# Substitutions in a minibinder designed against pseudoazurin

The target is pseudoazurin from Hyphomicrobiales.

Target sequence: MGGSRAFAQDTSTGQASGAAAQTHEVQMLNKGSEGRPMQFEPAYLKIAPGDSVKFVATDKGHNSEAIPAMVPEGAETWKGKINEEITVTFDAEGIYGYKCAPHFGMGMVGLVQVGESPANLDAAETVKLPGKAKTRMAELIGQVGGAE

Starting binder sequence: QNEALEKYIEEAMIRLDEIIVEAGIEDEVYEPISRFADMMERKAALREEDDEDDEEEDMLDYLNFMKKVTDEQLAKKQ

Structure prediction before any mutation:
């Protein structure tokens, strides 16, 4: 049997030129570098499919959890405990909005863009958020498409 | 007008955060605060119109709720 099409197996012959998956860090801060209270930094982050983000508990009193209405359809969400340094792997392309639950009303939100063509961008733009989260998330969404 | 009220609420929330961390009760307040955040998200999603006062109302609701939970947990710690 030519199970030698296992040649399509695999490993060494079909090698893509892609880099190994990366883990990016996002700091959870009482005060951002520009003076805003209660901030993720970077608040906007563009990554490749398969990359991960580690949420670093630089300051106490914060968590990271997805905003369910602001993730791609069918994508897995996450919910870290307070002070937990959760690492999340992102496979599906799109944008993923997230928050710090205690500071959501103060606008402690972030946005991860996975890949180049966020199919859920229009839907995410329609999501209404409480308190200052509305304005802060709109700022982050405005970086989609021109980000580096 | 509402700008002064918003700043007052924000500063009060920051001070409350300091109390929570200094008392070491983050874990105890997190669960009810997380459920409250989910409720506020749903409340915002159901709004039919943008209202200028919604931002400050939400921030005040957050302040009042966090204050309530913090007071309850501090009373338990004695």
């Amino acid at each position: 049997m030519g199970g030698s099409r296992a040649f399509a197996q695999d490993t060494s012959t079909g090698q893509a030129s892609g880099a190994a998956a990366q883990t990016h860090e996002v700091q959870m801060l009482n005060k951002g570098s520009e003076g805003r209270p209660m901030q993720f930094e970077p608040a906007y982050l563009k990554i490749a499919p398969g990359d991960s983000v580690k949420f670093v508990a630089t300051d106490k009193g914060h968590n990271s959890e997805a905003i369910p209405a602001m993730v791609p359809e069918g994508a897995e969400t996450w919910k870290g405990k307070i002070n937990e340094e959760i690492t999340v792997t992102f496979d599906a392309e799109g944008i993923y909005g997230y928050k710090c639950a205690p500071h959501f009303g103060m606008g402690m939100v972030g946005l991860v863009q996975v890949g180049e063509s966020p199919a859920n961008l229009d839907a995410a733009e329609t999501v209404k958020l409480p308190g200052k989260a509305k304005t802060r998330m709109a700022e982050l969404i405005g970086q989609v498409g021109g980000a580096e | 007008q509402n700008e002064a009220l918003e700043k007052y609420i924000e500063e009060a929330m920051i001070r409350l955060d300091e109390i929570i961390v200094e008392a070491g009760i983050e874990d105890e307040v997190y669960e009810p605060i997380s459920r409250f955040a989910d409720m506020m998200e749903r409340k915002a999603a159901l709004r039919e119109e943008d209202d200028e006062d919604d931002e400050e109302e939400d921030m005040l609701d957050y302040l009042n709720f966090m204050k309530k939970v913090t007071d309850e947990q501090l009373a338990k710690k004695q």

All structures are computer models, and all effects on binding are predicted from them rather than measured.

## Trial 1: A44->E/Q73->E

Following A44->E/Q73->E, the target is predicted to be bound less well than by the starting design, which remains the incumbent. In binder helix 2, A44 rests against target K128, L129 and P130; glutamate loses the proline contact, perhaps because a longer, charged side chain fits poorly. Binder Y62 also loses its hydrogen bond to the target A101 backbone. Position 73, in helix 3, makes no steady contact in either form.

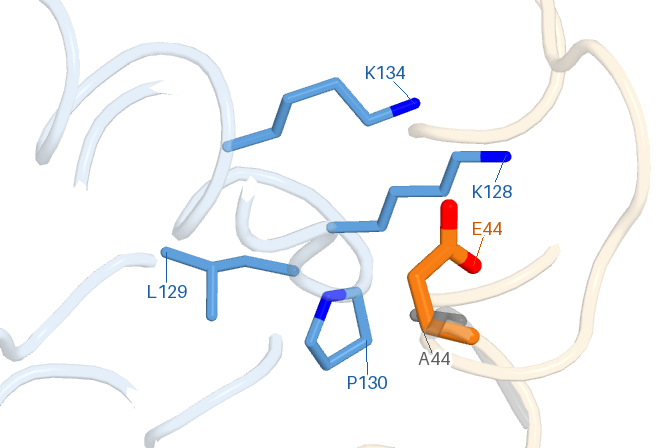
A44->E beside target K128, L129 and P130, with the old side chain gray, the new one orange and target residues blue. Throughout, dashed lines are the polar contacts of just the one model drawn; the discussion ignores those that don't recur across predictions.

## Trial 2: E10->A

E10->A raises predicted affinity and is carried forward. This helix 1 position gives up contact with target M106 and a salt bridge to K132, meeting target P37 instead. Binder E6 gains contact with P37 and a salt bridge to target R136, while binder I9 reaches M106. The small alanine may let the helix settle more favorably, although binder D17 and Y62 lose contacts.

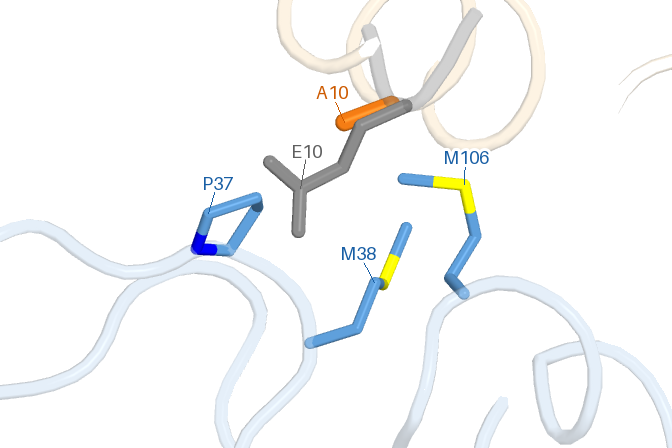
E10->A near target P37, M38 and M106, with the old binder superimposed on the new pose.

## Trial 3: M13->F/Y62->F

In the M13->F/Y62->F variant, predicted recognition of the target is better, and both substitutions are kept. Position 13 in helix 1 still touches target H103 and M106, and position 62 in helix 3 still meets target F104, G105 and P130. The tyrosine had already lost its hydrogen bond, so removing its hydroxyl may suit this nonpolar patch, but this trial cannot apportion the gain.

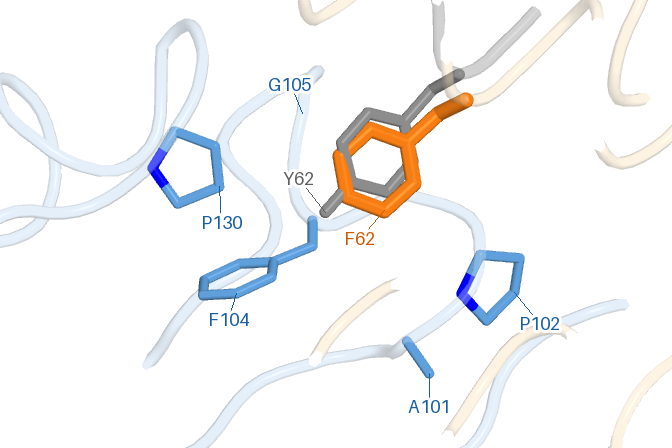
Y62->F among target A101, P102, F104, G105 and P130.

## Trial 4: I9->V

After I9->V, the target is expected to be bound about as well as by the incumbent, which keeps I9. Valine preserves this helix 1 contact with target M106, suggesting that isoleucine's extra carbon adds little.

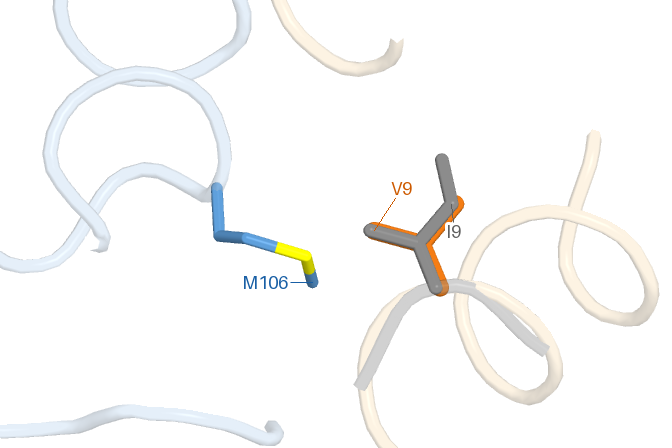
I9->V beside target M106.

## Trial 5: I9->W/A44->K

I9->W/A44->K sharply lowers predicted affinity and is discarded. In the incumbent, I9 touches target M106 and A44 lies against target K128 through P130. The variant cannot be placed reliably, so its contacts are unknown. Tryptophan's bulk or a new positive charge near target K128 could be responsible.

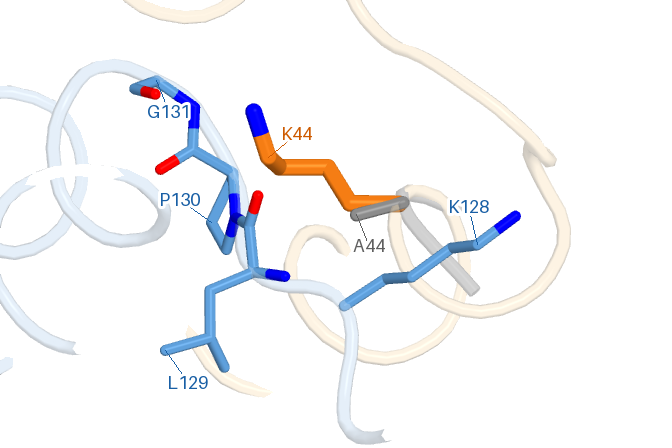
A44->K near target K128 through G131, with the variant superimposed on the earlier pose.

## Trial 6: Y30->M

In the Y30->M variant, modelled recognition is essentially intact, and the incumbent stands. The helix 2 tyrosine lies against target I82 and P102, whereas methionine meets target N30, P37 and M38 in a different binding pose. The tie therefore does not show that methionine fills the same role.

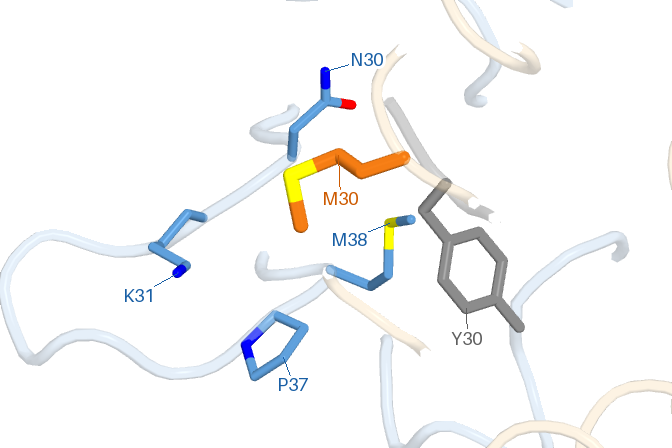
Y30->M near target N30, P37 and M38, with the old binder superimposed on the new pose.

## Trial 7: D17->N/Y30->F

Following D17->N/Y30->F, predicted binding roughly matches the incumbent's, and neither substitution is kept. Position 17 in helix 1 trades contact with target G61 for hydrogen bonds to target N30 and the K60 backbone. Binder F30 retains target I82 and exchanges P102 for N63 and K79. Contacts lost by binder I9, I14 and S34 may offset the gains.

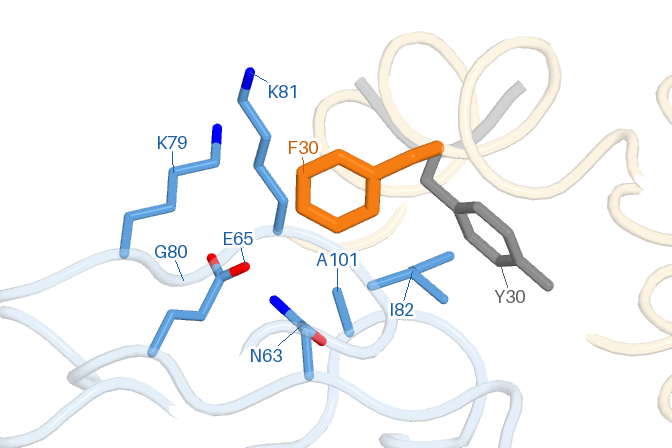
Y30->F near target N63, K79 and I82.

## Trial 8: S34->D/E55->D

S34->D/E55->D greatly reduces computed affinity and is dropped. In helix 2, S34 hydrogen-bonds to target E65; aspartate gains a salt bridge to target K79 but sets a negative charge beside E65. In helix 3, the shorter D55 loses the salt bridge to target K132 while bonding to the G131 backbone. Both the repulsion and the lost pairing could contribute.

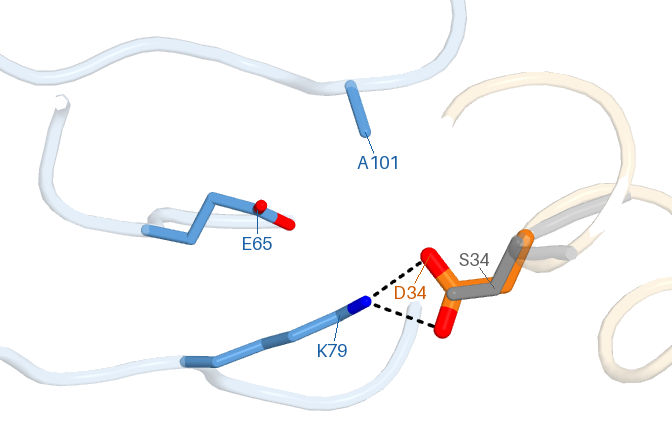
S34->D beside target E65 and K79, with the old binder superimposed on the new pose.

## Trial 9: M40->Y

In the M40->Y variant, predicted recognition is far poorer, so M40 stays. Both side chains reach from helix 2 to target P130, and the contacts do not explain the loss. A rigid ring with a polar tip may fit badly where flexible methionine is accommodated.

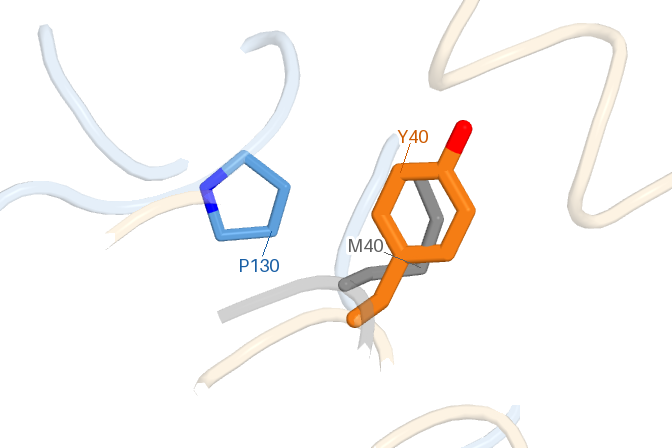
M40->Y beside target P130.

## Trial 10: D17->A/E55->R

With D17->A/E55->R, the target is predicted to be bound about as well as by the incumbent, which is retained. Alanine only grazes target G61, which aspartate contacted. Arginine keeps target G131 but loses the K132 salt bridge. That bridge thus appears dispensable, pointing to S34->D as the likelier problem in trial 8.

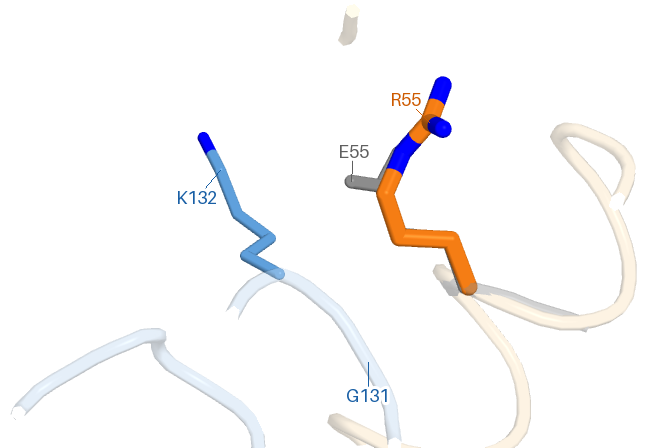
E55->R beside target G131 and K132.

## Trial 11: F13->M

The reversion F13->M leaves predicted affinity about unchanged, and F13 stays. Either residue contacts target H103 and M106, and with methionine, binder D17 regains its hydrogen bond to H103. The result suggests that Y62->F supplies most of the gain in trial 3.

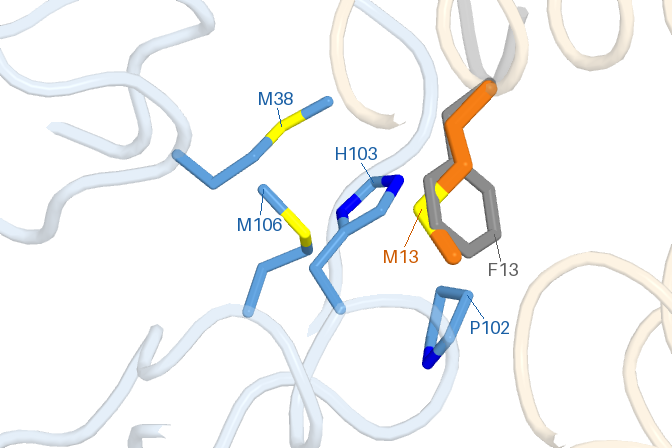
F13->M beside target H103 and M106.

## Trial 12: N2->D/M59->Y

In the N2->D/M59->Y variant, computed recognition is poorer, and the pair is set aside. Near the binder's N terminus, position 2 loses a marginal contact with target K132. In helix 3, tyrosine keeps methionine's contacts with target M106 and K132 and adds G105. The ring may crowd this spot, but the contacts offer no clear cause.

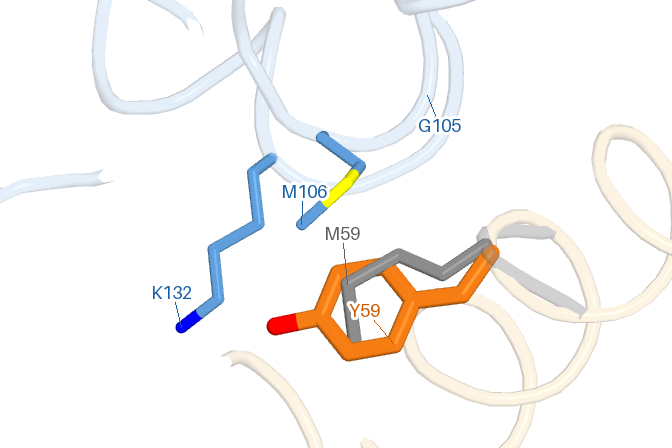
M59->Y beside target G105, M106 and K132.

## Trial 13: I33->F/E41->Q

Following I33->F/E41->Q, the target is predicted to be bound better than by the incumbent, and both helix 2 substitutions are adopted. F33 keeps isoleucine's contacts with target A101 and P102. E41 only brushed several target residues, including I67, F104 and L129, whereas Q41 settles against L129. Binder S34, A37 and A45 gain contacts with target K79, F104 and K128, respectively, although binder R47 loses its backbone hydrogen bond to K128. A broader ring, removal of a charge from largely nonpolar surroundings, or both may account for the gain.

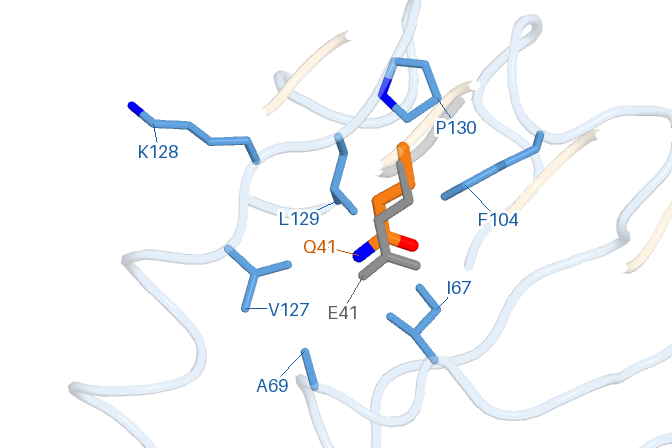
E41->Q among target I67, F104, K128, L129 and P130.

## Trial 14: M59->Q

M59->Q has little effect on predicted affinity and is not kept. Glutamine loses target M106 but still touches K132. A new salt bridge between binder E6 and target K132 may compensate.

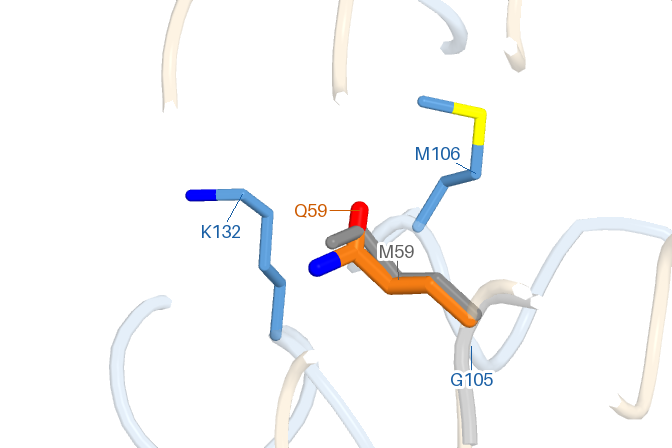
M59->Q beside target G105, M106 and K132.

## Trial 15: V21->D/Y30->S

In the V21->D/Y30->S variant, predicted recognition is about the same, and the incumbent holds. In helix 1, aspartate makes fuller contact with target K60 than valine did. Serine exchanges the ring's packing against target I82 and P102 for contact with K81 and a hydrogen bond to the I82 backbone. Gains at binder D17 and E26 may balance losses at F33, A37 and Q41.

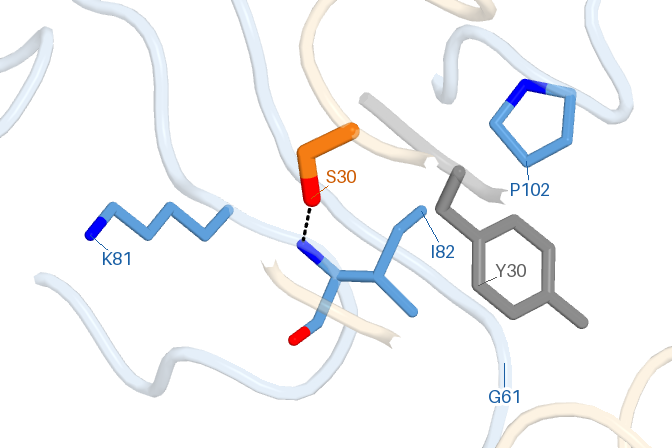
Y30->S near target K81, I82 and P102.

## Trial 16: A44->I/D58->V

After A44->I/D58->V, the target is expected to be bound far less well than by the incumbent, and the pair is rejected. Binder A44 sat against target L129 and P130, while D58 in helix 3 touched target P130 and hydrogen-bonded to the G131 backbone. Neither replacement holds a steady contact, and the pose shifts. Valine's side chain cannot form that bond and isoleucine may be too bulky, so either could dislodge the binder.

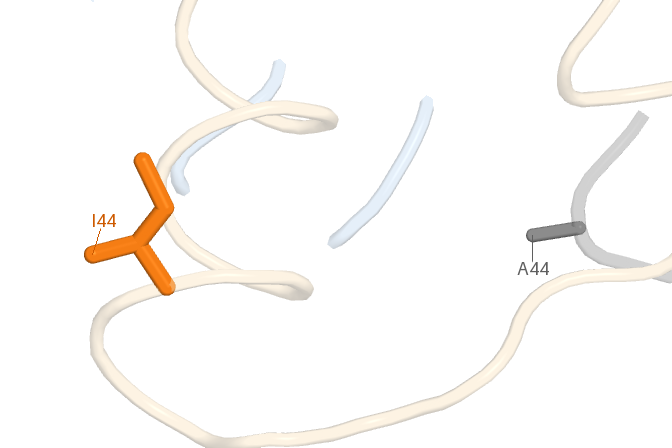
A44->I, with the old binder superimposed on the new pose and no target residue near enough to draw.

## Trial 17: F13->M

F13->M, now made alongside F33 and Q41, keeps modelled affinity about level, and F13 is retained. Contacts with target H103 and M106 persist, again suggesting that either hydrophobic side chain suffices.

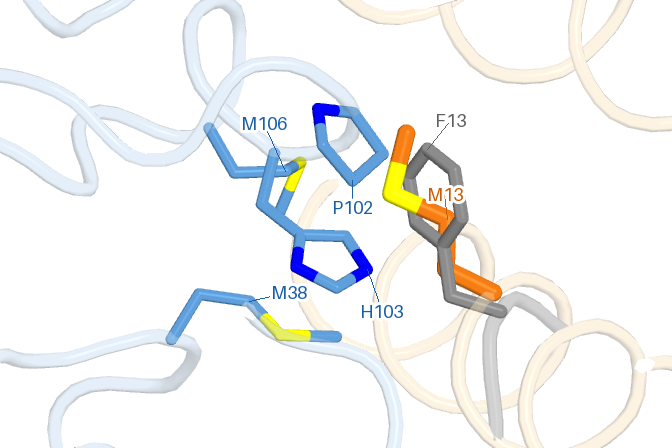
F13->M near target M38, P102, H103 and M106.

## Trial 18: S34->E/F62->V

In the S34->E/F62->V variant, predicted recognition is much poorer, and the incumbent stands. S34 hydrogen-bonded to target E65 and K79, and F62 covered target F104, G105 and P130, but the variant yields no trustworthy pose for comparison. Glutamate may repel E65, as suspected for aspartate, and valine may leave the ring's space unfilled.

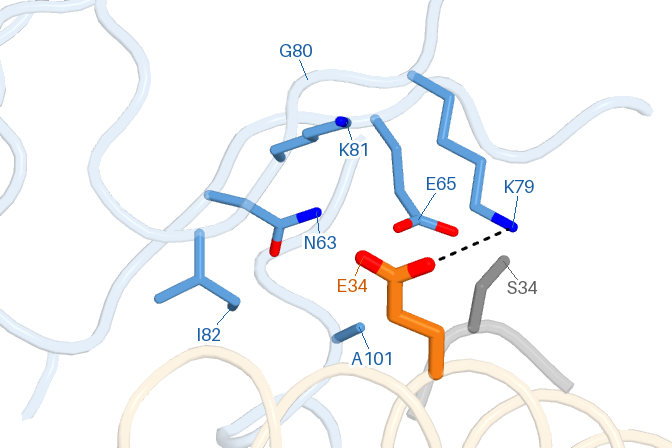
S34->E near target E65, K79 and I82.

## The final design and what the target favors

The best design comes from trial 13 and carries E10->A/M13->F/I33->F/E41->Q/Y62->F. It is predicted to bind far better than the starting design, with a confidently modelled interface.

Final binder sequence: QNEALEKYIAEAFIRLDEIIVEAGIEDEVYEPFSRFADMMQRKAALREEDDEDDEEEDMLDFLNFMKKVTDEQLAKKQ

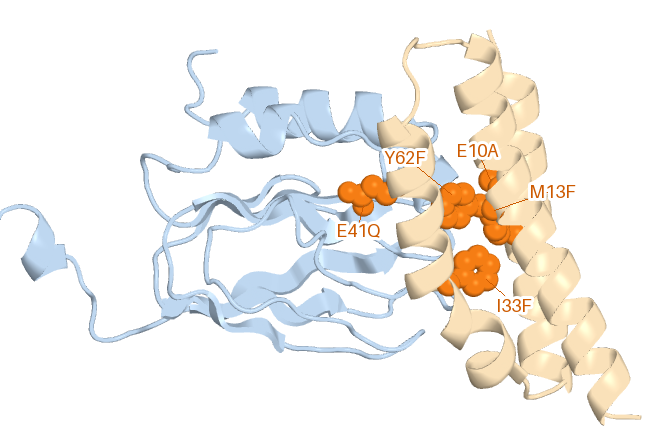
The final complex, with the target pale blue, the binder pale orange and side chains that differ from the start as orange spheres.

The predictions favor a largely nonpolar binder face over target A101 through M106 and L129 through P130: phenylalanine at 62, methionine at 40, alanine at 44, and phenylalanine at 33 together with neutral glutamine at 41. In helix 1 they favor alanine at 10, with isoleucine or valine at 9 and phenylalanine or methionine at 13. Polar contacts border this face, with binder S34 bonding to target E65 and K79, and binder D58 to the target G131 backbone. Binder D38 pairs with target K99 but is never varied. Binder positions 17, 21, 30 and 55 appear more permissive, and 59 accepts glutamine.

The predictions argue directly against tyrosine at 40. They also disfavor acidic residues at 34, larger residues at 44, tryptophan at 9, tyrosine at 59 and valine at 58 or 62, although each of these warnings rests on paired substitutions.